The target is a GIY-YIG domain-containing protein.

Target sequence: MNCKNTPTQRKRRTDRNHAIYELFCEVTGESYIGLTVVSGTALSSVRGRFNRHLSRANTESKDWNLCEALRTYGREGFTPYLLEVVRGKTAAHARERELTAIMKPALNTL

Starting nanobody, numbered sequentially rather than by an antibody scheme: QVQLQESGGGLVQAGGSLRLSCAASGNTISHYSNGWYRQAPGKEREFVAAIIGPSYLDYADSVKGRFTISRDNAKNTVYLQMNSLKPEDTAVYYCASGGTYYWGQGTQVTVSS

A model of the two together, with the target as the first chain:
Amino acid sequence: MNCKNTPTQRKRRTDRNHAIYELFCEVTGESYIGLTVVSGTALSSVRGRFNRHLSRANTESKDWNLCEALRTYGREGFTPYLLEVVRGKTAAHARERELTAIMKPALNTL
Amino acid sequence: QVQLQESGGGLVQAGGSLRLSCAASGNTISHYSNGWYRQAPGKEREFVAAIIGPSYLDYADSVKGRFTISRDNAKNTVYLQMNSLKPEDTAVYYCASGGTYYWGQGTQVTVSS
């Protein structure tokens, strides 16, 4: 709770804001939760990450549950959400693990 | 790029109810997690309730069963229905989006015994 809503300033790499995002499949109700570094706005960073998942869905072997769902239902089948912005790499990864533990996203590969 | 404005606070007797509203502008809040936090005088700001993503609901233990968070995407507004209010609920209530990324200015809730 120490992070104030201050404008983004030049920061060390490990101290950057990170966006925890959800890709929600409107057809199945299943989700994928991921993490990306904020570059520009948090929402635009999430949308950029979503586009990369889409472009790699036919060739990427990691995240195969998500890739299969993306190939099956397409861009129009998914809605990207900005869940939280967390400052710092360590804190962001810890929070991502907390959210995956409680939300149990079916499209994340274990 | 999201602006948040709370309303609906006020003075209420213990056992009463209030509904807080958080009107958002600048972007649709349905793309974000939305939540409520509160801060009593001399205390740290604390989590109250959130809608995480499209529909996952999370509540602080102290408010479960008494408070309900909801979102009206057509009005770009988040609500906090507060029932069975206690003097311990007295605080400034803040709306937040993206976890703690965007904040409103707060609205005062005072519960008298």

All structures and binding outcomes here are computed predictions, not measurements.

## Step 1: Thr28, Pro54, Tyr101

What happens when the nanobody's Thr28 goes to Asp, Pro54 to Arg and Tyr101 to Glu? Thr28 has no steady partner, Pro54 rests against the target's Glu22, Phe24 and Tyr81, and Tyr101 against its Val85.

Result: The combination is predicted to be advantageous and becomes the working design. Arg54 stays against Phe24 and Tyr81, gains a salt bridge to target Glu26, and hydrogen-bonds to Tyr81 and, through its backbone, Glu22. These bonds probably outweigh a lost backbone bond between binder Gly98 and Val85. Glu101 still meets Val85, while Asp28 remains unengaged.

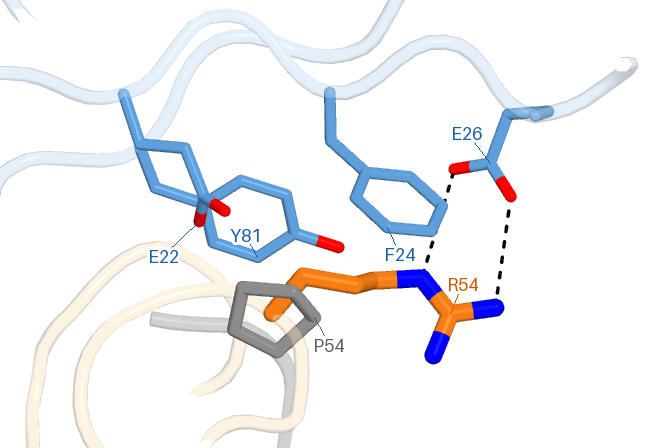
Pro54 to Arg beside target Glu22, Phe24, Glu26 and Tyr81, with the old side chain gray, the new one orange and target residues blue. Dashes in these pictures mark polar contacts in a single prediction; some don't hold up in repeat predictions, and the text doesn't count them.

## Step 2: Tyr56, Gly99, Glu101

What about Tyr56 to Pro, Gly99 to Leu and Glu101 to Asp? Tyr56 covers the target's Ile102 and Met103 and hydrogen-bonds to the Ile102 backbone. Gly99 pairs its backbone with target Leu83, and Glu101 touches Val85.

Result: A much weaker binder is expected. Pro56 keeps only Met103, Leu99 trades the backbone pairing for contact with target Glu84, and Asp101 stays on Val85. Binder Arg54 also loses its salt bridge. New bonds to the Val85 backbone apparently cannot compensate.

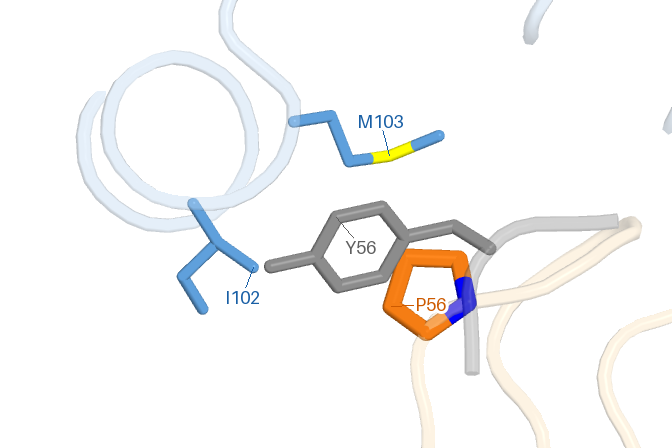
Tyr56 to Pro, with target Ile102 and Met103.

## Step 3: Ser33, Gly98, Glu101

How do Ser33 to Tyr, Gly98 to Phe and Glu101 to Val fare? Ser33 hydrogen-bonds to the backbone of the target's Leu82 and Leu83, Gly98 skims residues 83 to 85, and Glu101 touches Val85.

Result: They are predicted to be severely damaging, and the nanobody cannot be placed reliably. Aromatic rings may not fit where small residues lie against the target's strand.

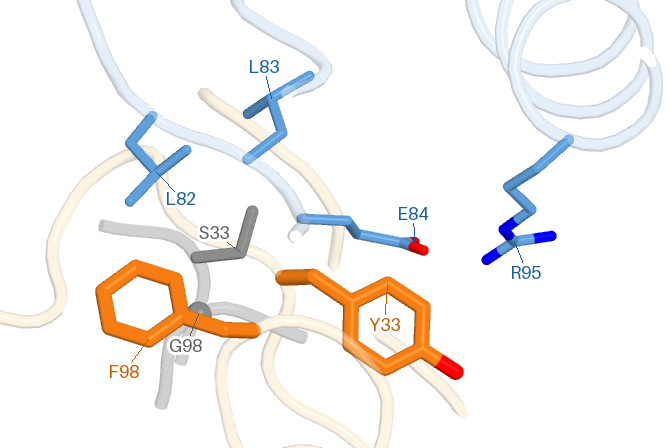
Ser33 to Tyr and Gly98 to Phe, with target Leu82, Leu83, Glu84 and Arg95.

## Step 4: His31, Ser55

What follows from His31 to Asp and Ser55 to Arg? His31, in CDR1, touches the target's Leu43 and pairs its backbone with Leu82. Ser55, in CDR2, grazes target Phe24.

Result: This is expected to be a stronger binder, and both swaps join the working design. Asp31 keeps those contacts and adds a salt bridge to target Arg47. Arg55 lies against Phe24 and hydrogen-bonds to the backbone of target Gly29. Charge pairing and longer reach may both help.

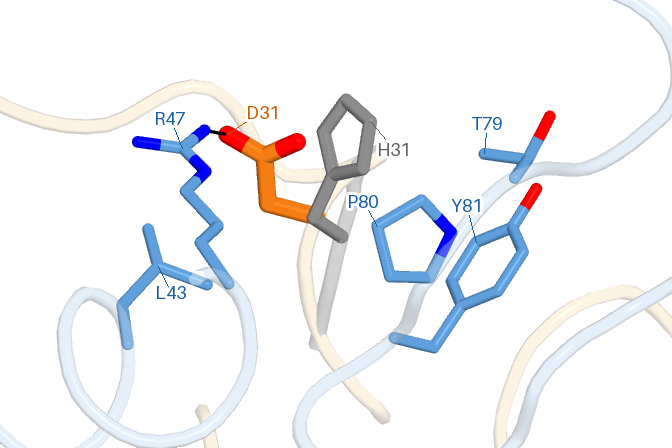
His31 to Asp, with target Leu43, Arg47 and Tyr81.

## Step 5: Ile52, Arg54, Arg55

What if CDR2 takes Ile52 to Pro, Arg54 to Tyr and Arg55 to Tyr? Ile52 sits against the target's Leu83 and Met103. Both arginines touch target Phe24, and Arg54 pairs with Glu26.

Result: The swaps are predicted to be very damaging, leaving no dependable placement. Tyrosine cannot form the salt bridge, and proline may distort the loop.

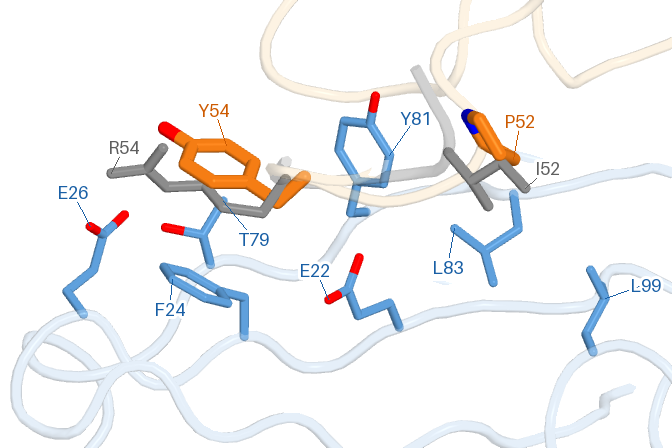
Arg54 to Tyr and Ile52 to Pro, with target Phe24, Glu26, Tyr81 and Leu83.

## Step 6: Ser33, Gly99

What do Ser33 to Arg and Gly99 to Leu do? Both original residues hydrogen-bond to the backbone of the target's Leu83, and Ser33 also to that of Leu82.

Result: A far weaker binder is expected, with its position uncertain. Larger side chains plausibly keep the backbones too far apart to pair.

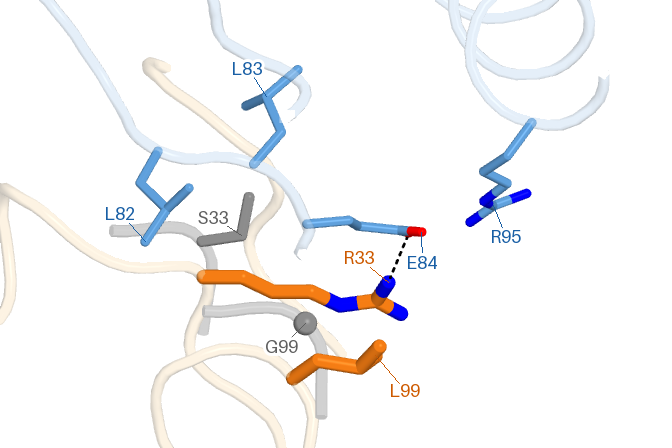
Ser33 to Arg and Gly99 to Leu, with target Leu82, Leu83, Glu84 and Arg95.

## Step 7: Ser30, Tyr56

How about Ser30 to Tyr with Tyr56 to Ile? Ser30 brushes the target's Tyr81, while Tyr56 engages its Ile102 and Met103.

Result: The pair is predicted to be strongly damaging. Tyr30 gains contact with target Thr79 and a hydrogen bond to Tyr81, but Ile56 holds only Met103. As in step 2, losing the ring's reach to Ile102 is a likely cost.

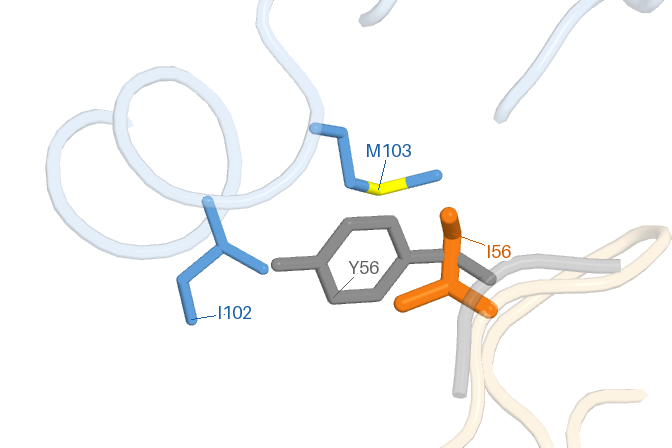
Tyr56 to Ile, with target Ile102 and Met103.

## Step 8: Tyr32, Glu101

What comes of Tyr32 to Met and Glu101 to Val? Tyr32 leans on the target's Leu43 and Leu82, and Glu101 now only skirts Ala42, Leu82 and Val85.

Result: These swaps are predicted to be tolerated, with no clear gain, and are not kept. Met32 retains Leu43, and Val101 settles against Val85. Binder Tyr56 loses its hydrogen bond, which suggests that bond alone is not essential.

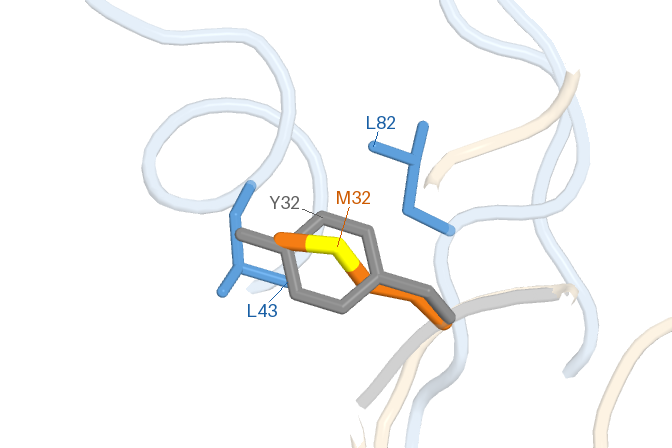
Tyr32 to Met, with target Leu43 and Leu82.

## Step 9: Ser33, Arg54, Glu101

What about Ser33 to Glu, Arg54 to His and Glu101 to Asp? Ser33 bonds to the target's strand, Arg54 pairs with its Glu26, and Glu101 lies loosely near its Val85.

Result: Expect a much weaker binder, with no trustworthy docking arrangement. Glu33 may crowd the strand, and histidine, shorter and mostly neutral, is a poor substitute in a salt bridge.

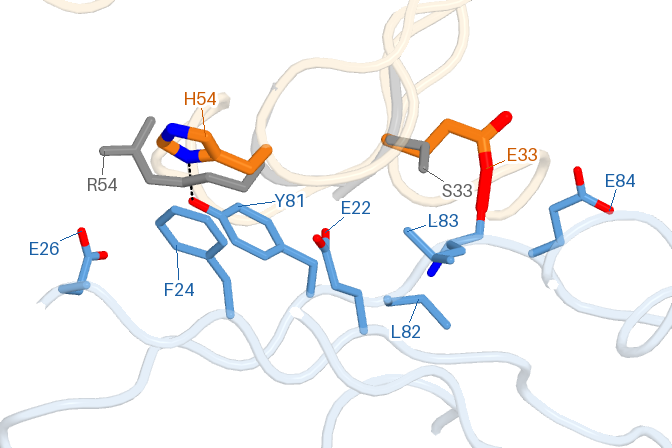
Arg54 to His and Ser33 to Glu, with target Phe24, Glu26, Leu82 and Leu83.

## Step 10: Ser30, Tyr32

How do Ser30 to Arg and Tyr32 to Asp play out? Ser30 hardly reaches the target's Tyr81, while Tyr32 rests on its Leu43 and Leu82.

Result: The change is predicted to be heavily damaging. Both new residues make only glancing contact, and binder Ser33 loses its bond to target Leu83. A short, charged aspartate probably suits the leucine surface poorly.

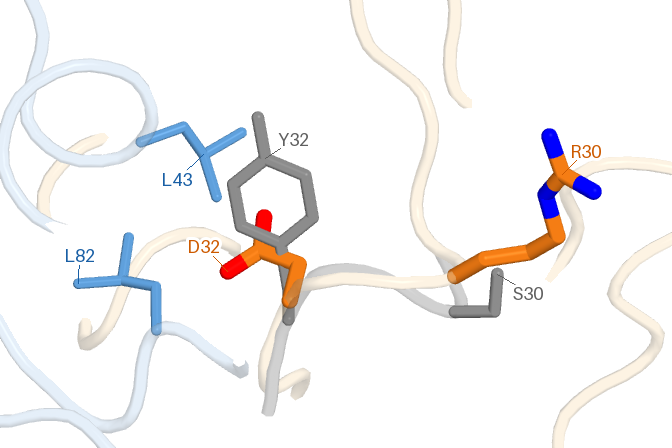
Tyr32 to Asp and Ser30 to Arg, with target Leu43 and Leu82.

## Step 11: Ser33, Arg54

What happens with Ser33 to Trp and Arg54 to Gly? Ser33 bonds to the target's Leu82 and Leu83, and Arg54 engages its Glu22, Phe24, Glu26 and Tyr81.

Result: The variant is expected to be a far weaker binder. Trp33 meets target Arg95 and Leu99 instead, and binder residues 31 and 32 lose their hold on Leu82. Gly54 keeps only the backbone bond to Glu22. Bulk seems to displace CDR1, while glycine gives up the arginine's side-chain contacts.

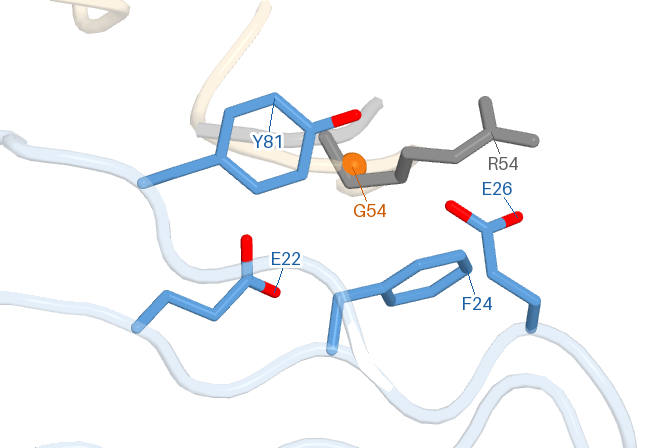
Arg54 to Gly, with target Glu22, Phe24, Glu26 and Tyr81.

## Step 12: Tyr32, Ile52

What of Tyr32 to Arg and Ile52 to Leu? Tyr32 touches the target's Leu43 and Leu82, and Ile52 its Leu83 and Met103.

Result: Together they are predicted to be advantageous, and both enter the working design. Arg32 lies along Leu82, while Leu52 meets target Leu99 and Met103. Binder Arg55 loses its bond to Gly29. Leucine may fit the hydrophobic helix face better, though the contacts do not clearly explain the gain.

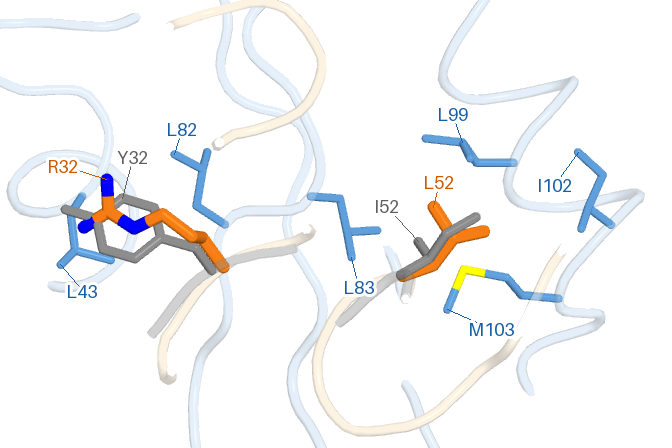
Ile52 to Leu and Tyr32 to Arg, with target Leu43, Leu82, Leu83, Leu99 and Met103.

## Step 13: Asp31, Arg32, Glu101

What if Asp31 goes to Gly, Arg32 to Lys and Glu101 to Asp? Asp31 touches the target's Leu43 and pairs with its Arg47, Arg32 rests on Leu82, and Glu101 on Val85.

Result: The set is predicted to be very damaging. Gly31 keeps only its backbone bond to Leu82, Lys32 preserves the old contact, and Asp101 scarcely reaches Val85. The missing salt bridge is a plausible contributor.

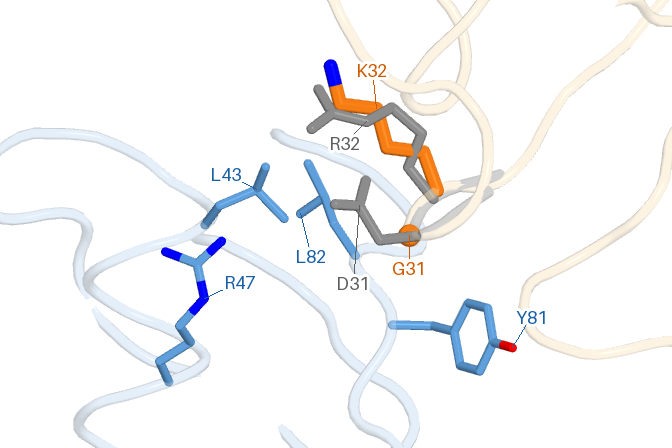
Asp31 to Gly and Arg32 to Lys, with target Leu43, Arg47 and Leu82.

## Step 14: Leu52, Tyr56

How do Leu52 to Phe and Tyr56 to Arg fare? Leu52 contacts the target's Leu99 and Met103, and Tyr56 its Ile102 and Met103.

Result: A much weaker binder is expected. Phe52 makes only faint contacts elsewhere, and Arg56 keeps just Met103. Both swaps seem to loosen the hold on this hydrophobic helix.

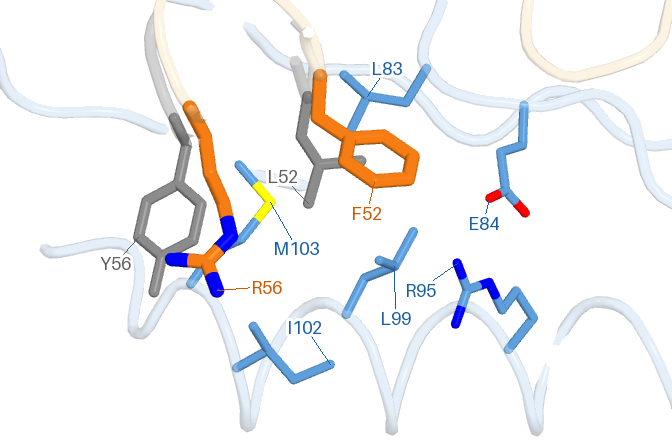
Leu52 to Phe and Tyr56 to Arg, with target Leu83, Leu99, Ile102 and Met103.

## Step 15: Arg32, Asp58

What about Arg32 to Lys with Asp58 to Leu? Arg32 lies on the target's Leu82, and Asp58 grazes its Ile102.

Result: The pair is predicted to be tolerated, leaving the working design unchanged. Lys32 keeps Leu82, and Leu58 gains contact with Ile102, perhaps offset by binder Leu52 leaving target Leu99. This hints that lysine was not the main problem in step 13.

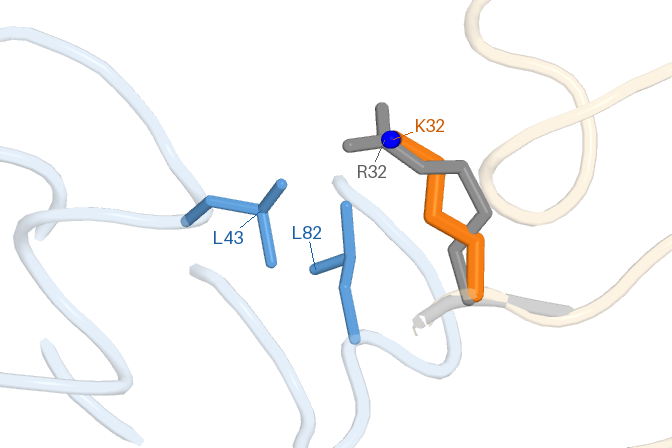
Arg32 to Lys, with target Leu43 and Leu82.

## Step 16: Asp31, Arg54, Arg55

What follows from Asp31 to Tyr, Arg54 to Val and Arg55 to Asn? Asp31 pairs with the target's Arg47, Arg54 with its Glu26, and Arg55 touches its Phe24.

Result: The swaps are predicted to be severely damaging. Tyr31 meets target Leu43 and Thr79, Val54 stays against Phe24 and Tyr81, and Asn55 has no steady partner. Nonpolar contact apparently cannot replace the salt bridges.

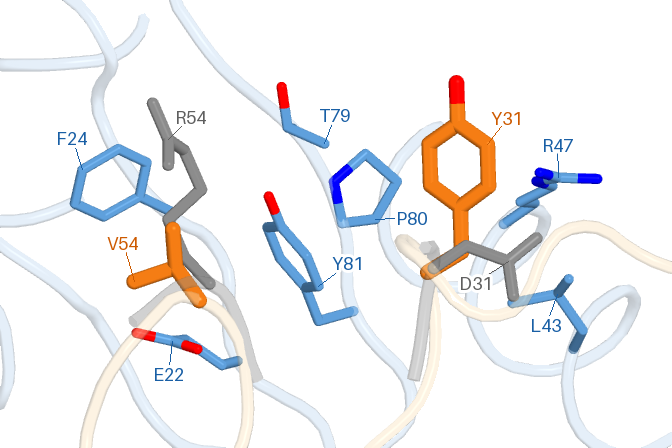
Asp31 to Tyr and Arg54 to Val, with target Phe24, Leu43, Arg47 and Tyr81.

## Step 17: Asp31, Ser33, Glu101

What do Asp31 to Tyr, Ser33 to Leu and Glu101 to Met do? Asp31 pairs with the target's Arg47, Ser33 bonds to its Leu82 and Leu83, and Glu101 touches its Val85.

Result: This is expected to be a far weaker binder, and its placement is unresolved. Removing the charge at 31 and enlarging 33 could each contribute.

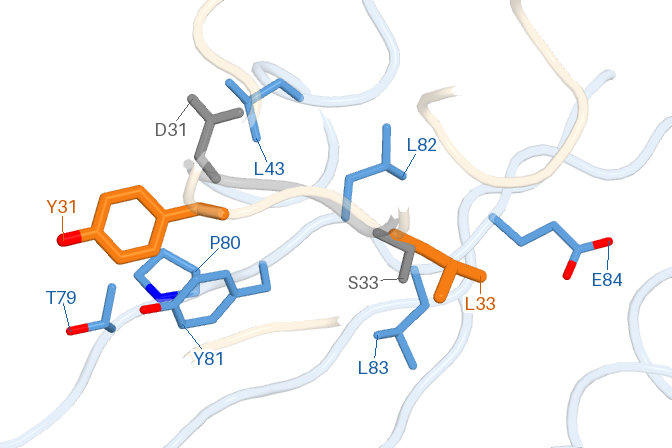
Asp31 to Tyr and Ser33 to Leu laid onto the earlier design's pose, with target Leu43, Tyr81, Leu82 and Leu83.

## The final design

The best design combines steps 1, 4 and 12. It is expected to be a much stronger binder than the start, with a confidently predicted interface.

Final sequence: QVQLQESGGGLVQAGGSLRLSCAASGNDISDRSNGWYRQAPGKEREFVAAILGRRYLDYADSVKGRFTISRDNAKNTVYLQMNSLKPEDTAVYYCASGGTEYWGQGTQVTVSS

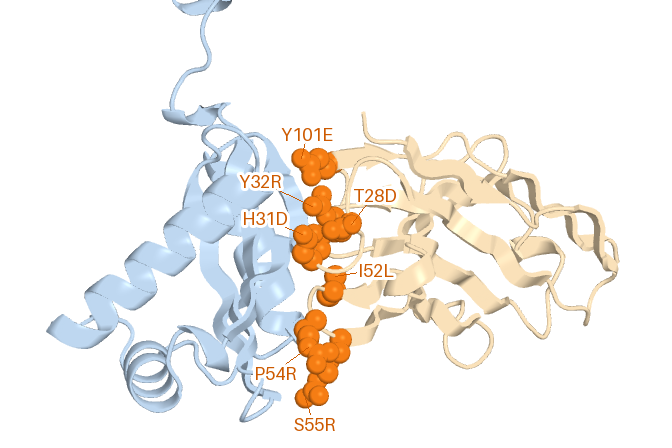
The final complex, target pale blue and binder pale orange, with side chains that differ from the start as orange spheres.

## What the predictions favor

No swap was tested alone, so each preference is an inference. The predictions favor small binder residues, Ser33, Gly98 and Gly99, hydrogen-bonding along the backbone of the target's strand from Leu82 to Val85. They favor opposite charges nearby: binder Asp31 for target Arg47, and binder Arg54 for Glu26, with both CDR2 arginines lying against Phe24. The target's helical patch of Leu99, Ile102 and Met103 suits aliphatic Leu52 and aromatic Tyr56. Binder position 32 accepts several long side chains, and 101 is fairly permissive, although every variant with Asp there fares poorly.

The predictions argue against enlarging binder residues 33, 98 or 99, removing either salt bridge, replacing Tyr56, or placing Asp at 32 or Pro or Phe at 52.